The target was the His-Xaa-Ser system protein HxsD, from Oceanidesulfovibrio.

Target sequence: MTNQSTTSRPLGLLREIMETIGLEATYAYDDLVFASHNVYLVQFPEDAGGSLRLFFNKDCEEDTARAIENAFVQEAARRDLKAVRAGLYELIASEEDEEIEVTLMPEAD

Starting minibinder sequence: MSEFVDDGVVGIGIREHYDELFEEPGYLLIVIIYDENGNKIGLDIAPVSEENAKKLKEIKEEIKYLTLEEFKKLFKEKFPEIKFSEFFLKLLNR

Structure prediction before any mutation:
């Protein structure tokens, strides 16, 4: 059995993928892991065997996002993990309240 | 904004954050660029050390009086290990 079949949050494998493509994991928030430097994030699936979901910063150039998506999907597949590009994200924060929120914007309109 | 320069103003915040990746407390720097009308036009979030978090809290209110160029120079000189996204950096160079 692959590692994917036993957990929905394969953090060790995710960190390997991100390091391999050159955009390391920097911080996590709930089920989201952010890549340096806020170029994209990865959301863990709800159930084991589900797909890792990629969300790109809304300001990321499309050619850059496509290159990262292709590299990530390829490296995930080498580790028996599924990955899909799911949409864009935006950070919303208040410096006064020192609060941070992440808004995910799925591609399906 | 009485002392607002034409190229924008930066505000910062420092949030203590439990980092699930490292399973320990950490600190996140919030940086926001406001235009001359007070609209948020740029935002970044960067992890920072406890030492830098303390230093940043001490100067938080002074940062609002810096031009964007002065802000960039300050961080390059005093906080070189703090890295911002390329998207945020583009706004600093506008």
């Amino acid at each position: 059995m692959t590692n994917q079949s036993t957990t929905s949050r394969p953090l060790g494998l995710l960190r390997e993928i991100m390091e391999t493509i050159g955009l390391e994991a920097t911080y996590a928030y709930d089920d989201l892991v952010f890549a340096s430097h806020n170029v994209y994030l990865v959301q863990f699936p709800e159930d084991a065997g589900g797909s890792l979901r990629l969300f790109f910063n809304k300001d990321c150039e499309e050619d850059t996002a496509r290159a990262i998506e292709n590299a990530f999907v390829q490296e995930a597949a080498r580790r028996d993990l599924k990955a899909v590009r799911a949409g864009l994200y935006e950070l919303i924060a208040s410096e006064e309240d020192e609060e941070i929120e992440v808004t995910l914007m799925p591609e399906a309109d | 904004m009485s002392e607002f320069v034409d190229d924008g103003v930066v505000g910062i915040g420092i949030r203590e954050h439990y980092d699930e990746l490292f399973e320990e407390p950490g600190y996140l720097l919030i940086v926001i660029i406001y235009d001359e009308n007070g609209n948020k036009i740029g935002l970044d979030i960067a992890p920072v050390s406890e030492e830098n978090a303390k230093k940043l809290k001490e100067i938080k209110e002074e940062i609002k009086y810096l031009t964007l160029e002065e802000f960039k120079k300050l961080f390059k000189e005093k906080f070189p290990e703090i890295k911002f996204s390329e998207f945020f950096l583009k706004l600093l160079n506008r």

Every structure and binding outcome here was predicted by computation, and none was measured in an experiment.

## Trial 1

The variant with Leu21Lys and Asp44Thr showed a large loss of predicted affinity against the starting design, our first template. The binder's loop residue Leu21 had rested against target Leu11, Arg15 and Ala25, while Asp44, on its third strand, had hydrogen-bonded to target Asn38. Lysine probably suited the positive Arg15 poorly, but no reliable complex emerged to confirm that.

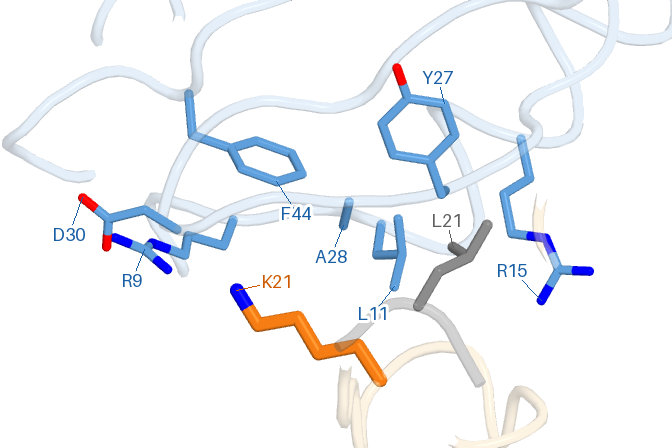
Leu21Lys near target Leu11 and Arg15, with the old side chain gray, the new one orange and target residues blue. Each close-up shows one of several predicted models, with close polar atoms joined by dashes; only those that persist from model to model count as bonds in the text.

## Trial 2

With Leu28Arg and Lys60Phe swapped in, the design ended up a weaker predicted binder than the template. On the binder's second strand, Leu28 had packed against target Tyr27 and Ile100, whereas arginine only grazed Tyr27 and Tyr29. In its first helix, phenylalanine gave up Lys60's salt bridge to target Glu98 and found no lasting partner. Either loss could have mattered.

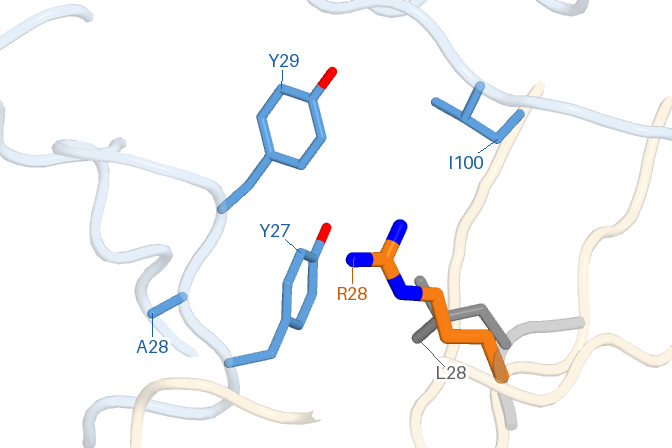
Leu28Arg beside target Tyr27, Tyr29 and Ile100.

## Trial 3

Two changes were made, Ile12Lys and Asp44His, and predicted binding declined steeply from the template's. Ile12, on the binder's first strand, had made a backbone hydrogen bond to target Glu95. Lysine might seem a natural neighbor for that acid, but the variant could not be placed with confidence, and losing the aspartate that bonded target Asn38 may have masked any benefit.

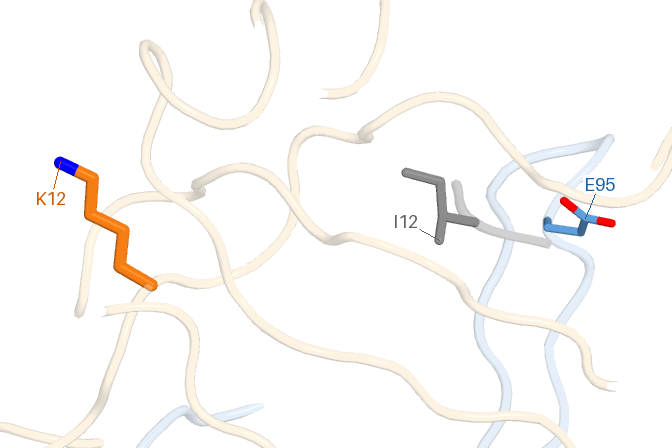
Ile12Lys near target Glu95, with the variant laid onto the template's pose.

## Trial 4

Carrying Leu28Val and Ile30Thr, the binder was impaired in predicted binding relative to the template. Both second-strand side chains shrank: Val28 kept target Tyr27 but lost Ile100, and Thr30 kept target Ile100 but lost Glu98. Two hydrogen bonds from the binder's first strand also disappeared. Despite new contacts with target Ala93 and Ser94, this patch seemed to need fuller nonpolar side chains.

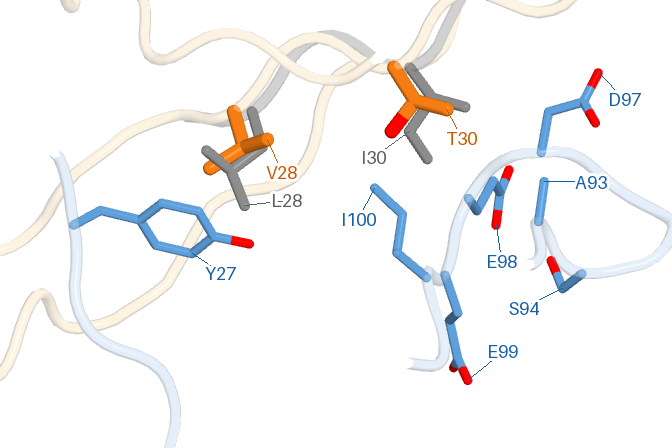
Ile30Thr and Leu28Val with target Tyr27, Glu98 and Ile100.

## Trial 5

For Ile14His and Leu43Met, the predicted consequence for complex formation was a large loss against the template. Ile14, on the binder's first strand, had formed a backbone hydrogen bond to target Glu98, and Leu43, on its third, had lain against target Leu91 and Ile92. No dependable arrangement was found, though a polar ring replacing isoleucine might have unsettled the first strand.

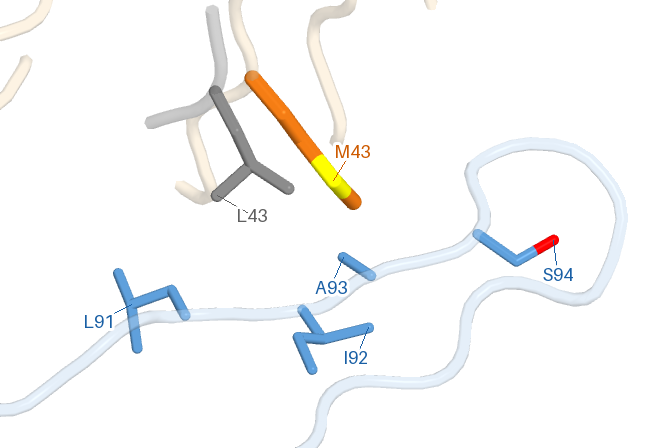
Leu43Met, overlaid on the template's pose, beside target Leu91 and Ile92.

## Trial 6

Set against the template, Ile14His with Lys60Arg came out far worse in predicted binding. Arginine kept the positive charge that had paired the binder's first helix with target Glu98, yet the complex had no clear geometry. Suspicion therefore fell on the recurring histidine, although it was not tested alone.

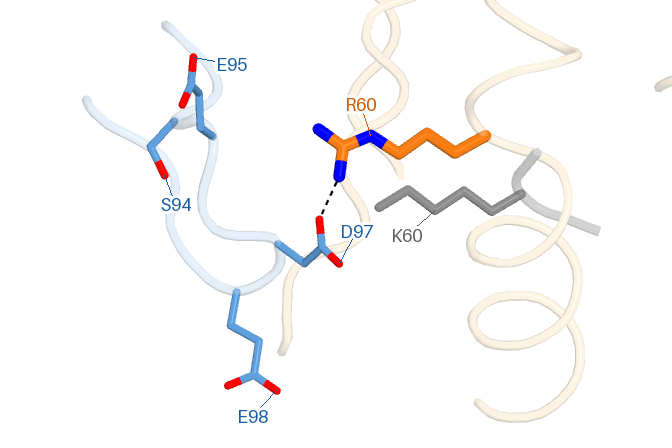
Lys60Arg near target Glu95, Asp97 and Glu98.

## Trial 7

The Ile12Ala and Leu43Phe variant lost a great deal of predicted affinity relative to the template. Alanine removed a branched, strand-favoring side chain near target Glu95, while phenylalanine put a rigid ring where leucine had met target Leu91 and Ile92. A looser strand and crowding were both plausible, but the modelled complex was too uncertain to distinguish them.

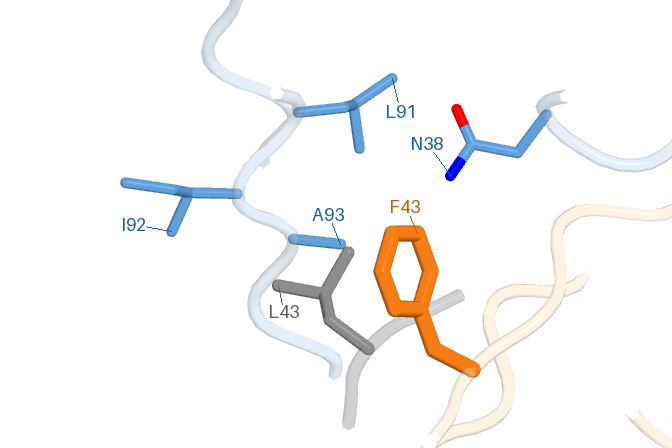
Leu43Phe with target Asn38, Leu91, Ile92 and Ala93.

## Trial 8

Swapping in Asp44Pro and Ile45Val left a much weaker predicted binder than the template. On the binder's third strand, Ile45 had nestled among target Tyr27, Leu91 and Ile100, and valine shortened it by one carbon. Proline was the more drastic change, lacking both aspartate's carboxylate and a backbone amide hydrogen. It may have distorted the strand, though no trustworthy structure was available to check.

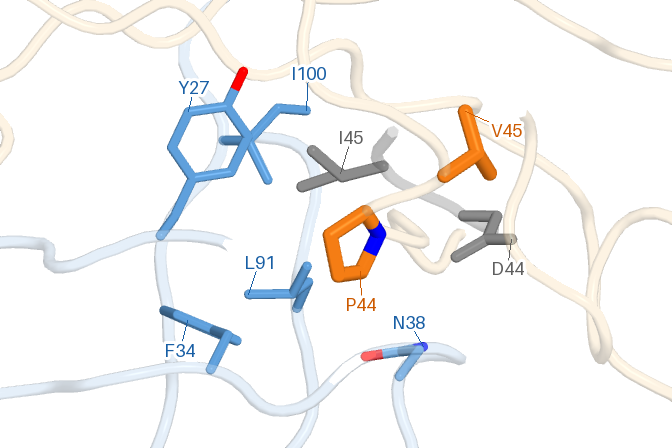
Ile45Val and Asp44Pro among target Tyr27, Asn38, Leu91 and Ile100.

## Trial 9

The binder received Asp19Leu and Lys64Arg, and the predicted outcome was a decline from the template. Locally, both looked attractive: first-strand Leu19 settled on target Tyr27, and first-helix Arg64 formed a salt bridge with target Glu95, where the old residues had only brushed the surface. Elsewhere, some contacts formed, but binder Arg15, His17 and Asp44 lost their respective links to target Ile100, Ala28 and Asn38. Those losses perhaps outweighed the gains.

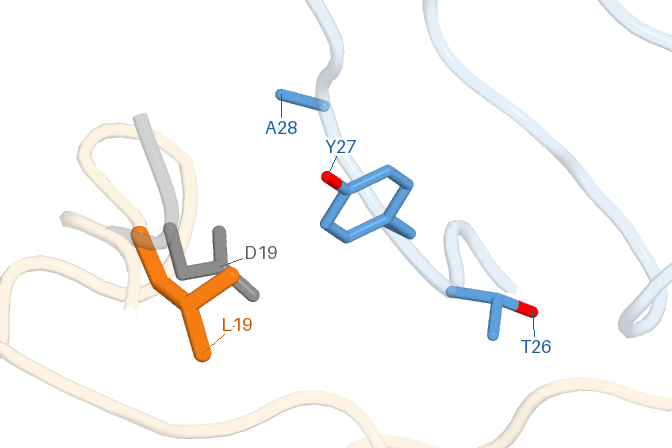
Asp19Leu alongside target Thr26, Tyr27 and Ala28.

## Trial 10

Bearing Leu43Ile and Phe84Tyr, the binder was essentially unchanged from the template in predicted binding. Its Ile43 kept target Leu91 and traded Ile92 for Ala93, while its loop position 84 skimmed target His37 with either ring. A similarly sized aliphatic side chain thus appeared acceptable at position 43, but neither swap was carried forward.

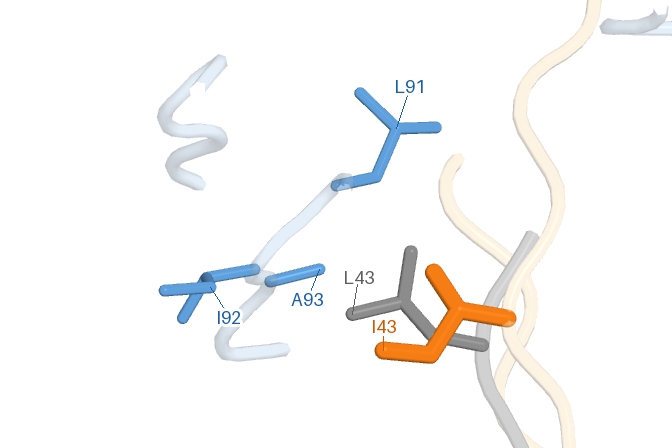
Leu43Ile beside target Leu91, Ile92 and Ala93.

## Trial 11

The effect of Ile12Thr and Phe87Ile on complex formation was a predicted loss against the template. Binder Thr12 no longer made the backbone hydrogen bond to target Glu95. In the binder's third helix, Phe87 had covered target Asn57, Asp59 and Cys60, whereas isoleucine scarcely reached the latter two, presumably for want of a broad ring. A new hydrogen bond from binder Tyr65 to target Glu95 apparently did not compensate.

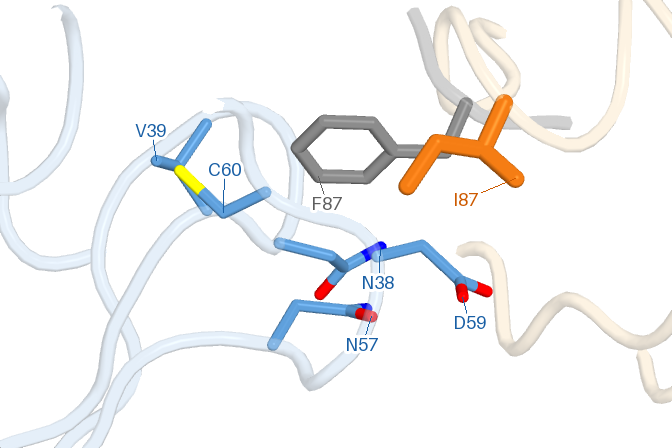
Phe87Ile near target Asn57, Asp59 and Cys60.

## Trial 12

The variant combining Asp19Thr and Asp44Tyr fell far below the template in predicted affinity. Binder Asp19 had made only glancing contact with target Thr26, Tyr27 and Ala28, so the bulky tyrosine replacing the partner of target Asn38 seemed the likelier cause. Without a convincing placement of the binder, that remained an inference.

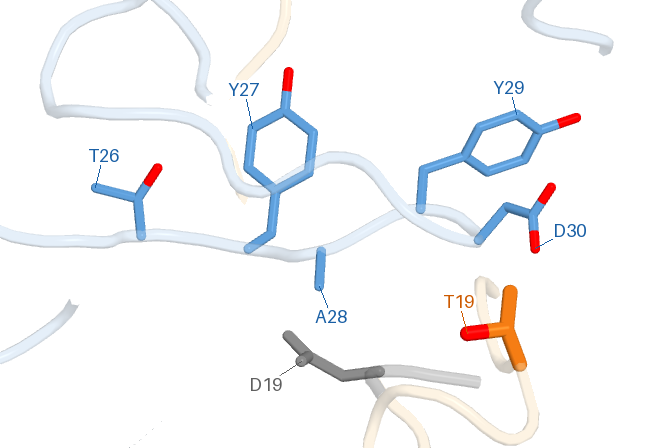
Asp19Thr, superimposed on the template's pose, near target Thr26, Tyr27 and Ala28.

## Trial 13

Once Lys40Leu and Asp44Asn went in, the binder was expected to be far weaker than the template. Its loop residue Lys40 had hydrogen-bonded to the backbone of target Ala93, which a leucine side chain cannot do. Asparagine preserved aspartate's shape but not its charge, and again no reliable complex formed. Even this gentle replacement of binder Asp44 accompanied a large loss, though always with a second swap as a possible cause.

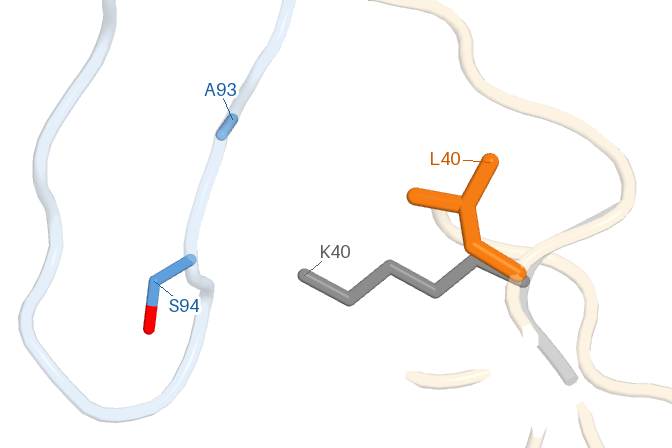
Lys40Leu, laid onto the template's pose, beside target Ala93 and Ser94.

## Trial 14

Compared with the template, Ile14His plus Ile45Asn was computed to bind far worse. Asparagine brought a polar amide to the binder position facing target Tyr27, Leu91 and Ile100, probably a poor match for that greasy surface. However, the binding geometry was unresolved, as in every variant containing Ile14His, so asparagine's share was unknown.

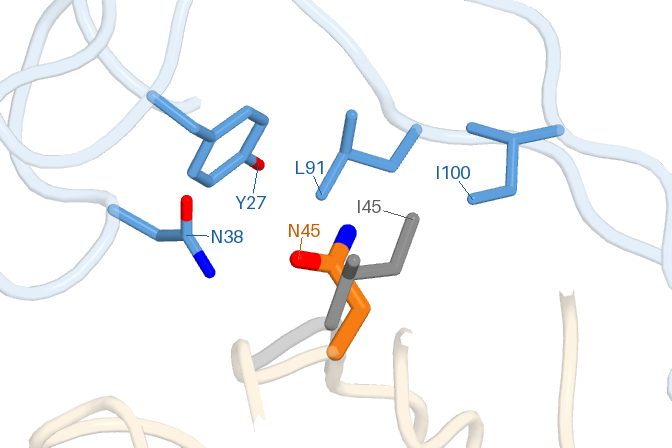
Ile45Asn, placed on the template's pose, among target Tyr27, Leu91 and Ile100.

## Trial 15

The changes Ser2Pro and Ile32Phe were made, and predicted binding improved over the template. On the binder's second strand, Ile32 had touched target Ser94 and Glu95, and phenylalanine extended that coverage to Ala93. Binder loop position 2 had no steady target contact before or after, so the larger ring was the likelier contributor, though it was not isolated. The gain came despite binder His17 losing its hydrogen bond to target Ala28. Both swaps entered the template.

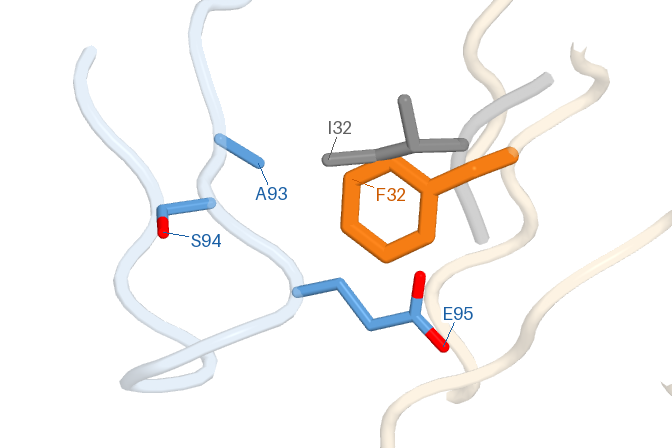
Ile32Phe alongside target Ala93, Ser94 and Glu95.

## Trial 16

With Leu43Gln and Ile45Leu, the binder was impaired in modelled binding relative to the new template. Its Gln43 exchanged packing against target Leu91, Ile92 and Ala93 for a hydrogen bond to Leu91's backbone. Its Leu45 kept isoleucine's partners and added a backbone hydrogen bond to target Asn38. The lost nonpolar packing seemed the main cost, although a template salt bridge between binder Lys64 and target Glu95 also vanished.

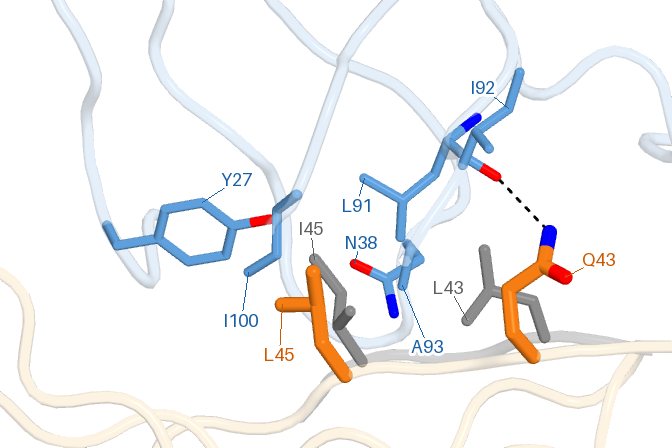
Ile45Leu and Leu43Gln with target Asn38, Leu91, Ile92 and Ile100.

## Trial 17

For Pro47Arg and Tyr65Phe, the computed consequence was poorer complex formation than with the template. On the binder's third strand, Arg47 retained proline's contact with target Thr26 and hydrogen-bonded to its backbone, while first-helix position 65 had no steady partner either way. Binder Asp44 switched from target Asn38 to His37, and binder Lys83 lost its contact with that histidine, suggesting an unfavorable shift along the third strand.

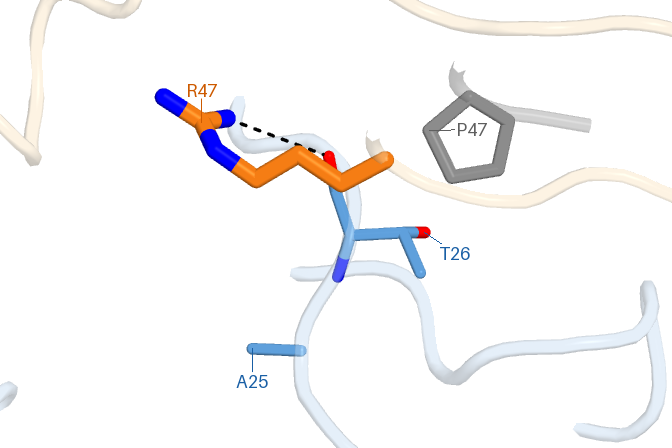
Pro47Arg beside target Ala25 and Thr26.

## Trial 18

Against the template, His17Phe with Ile45Val came out far better in predicted binding. On the binder's first strand, His17 had merely grazed target Tyr27, whereas phenylalanine packed against Tyr27 and Tyr29, plausibly a better match for those aromatic rings. Binder Val45 released target Tyr27, kept Leu91 and Ile100, and gained a backbone hydrogen bond to Asn38. Binder Glu20 also gained hydrogen bonds to the backbones of target Ala28 and Asp31, despite approaching the latter's negative charge.

Neither swap could take sole credit, but valine's presence here pointed to proline as the problem in trial 8. Both swaps were kept.

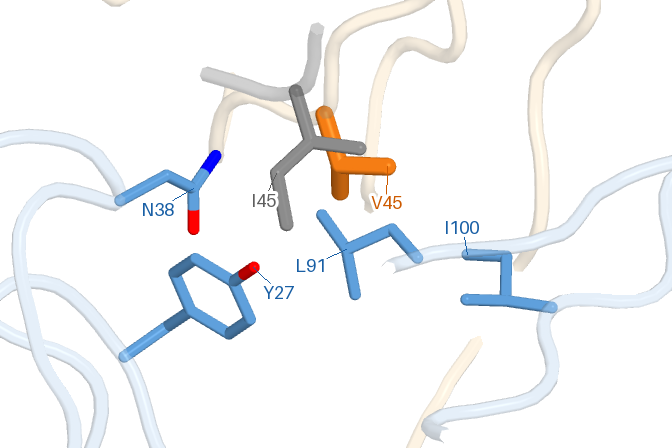
Ile45Val among target Tyr27, Asn38, Leu91 and Ile100.

## What the predictions favored

The best design carried Ser2Pro, His17Phe, Ile32Phe and Ile45Val, and was predicted to bind far better than the starting design.

Final sequence: MPEFVDDGVVGIGIREFYDELFEEPGYLLIVFIYDENGNKIGLDVAPVSEENAKKLKEIKEEIKYLTLEEFKKLFKEKFPEIKFSEFFLKLLNR

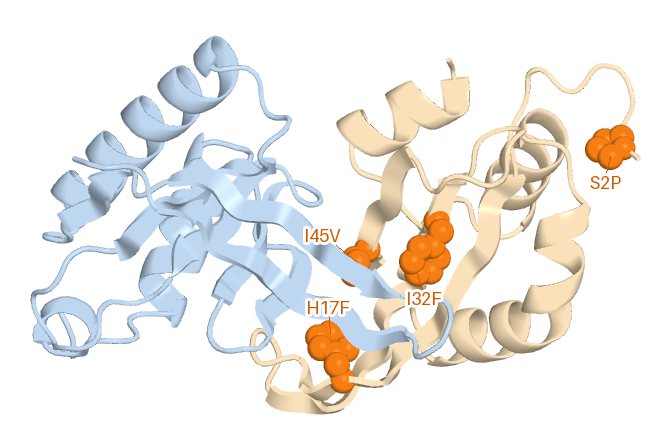
The whole final complex, with the target pale blue, the binder pale orange and the side chains that differ from the start as orange spheres.

The predictions favored a nonpolar center, with binder Leu28, Ile30 and Val45 covering target Tyr27, Leu91 and Ile100, and leucine or isoleucine at binder position 43. Around it they favored aromatic rings: Phe17 against target Tyr27 and Tyr29, Phe32 along target Ala93 to Glu95, and Phe87 over target Asn57, Asp59 and Cys60. The preferred polar contacts joined binder Asp44 to target Asn38, binder Lys40 to the backbone of target Ala93, and binder Lys60 and Lys64 to target Glu98 and Glu95, respectively.

Because swaps always came in pairs, the warnings about single positions were tentative. The predictions argued for keeping binder Ile12, Leu21 and especially Asp44, and for avoiding histidine at position 14. They also disfavored charged or polar side chains in the nonpolar center, even where these brought a new hydrogen bond.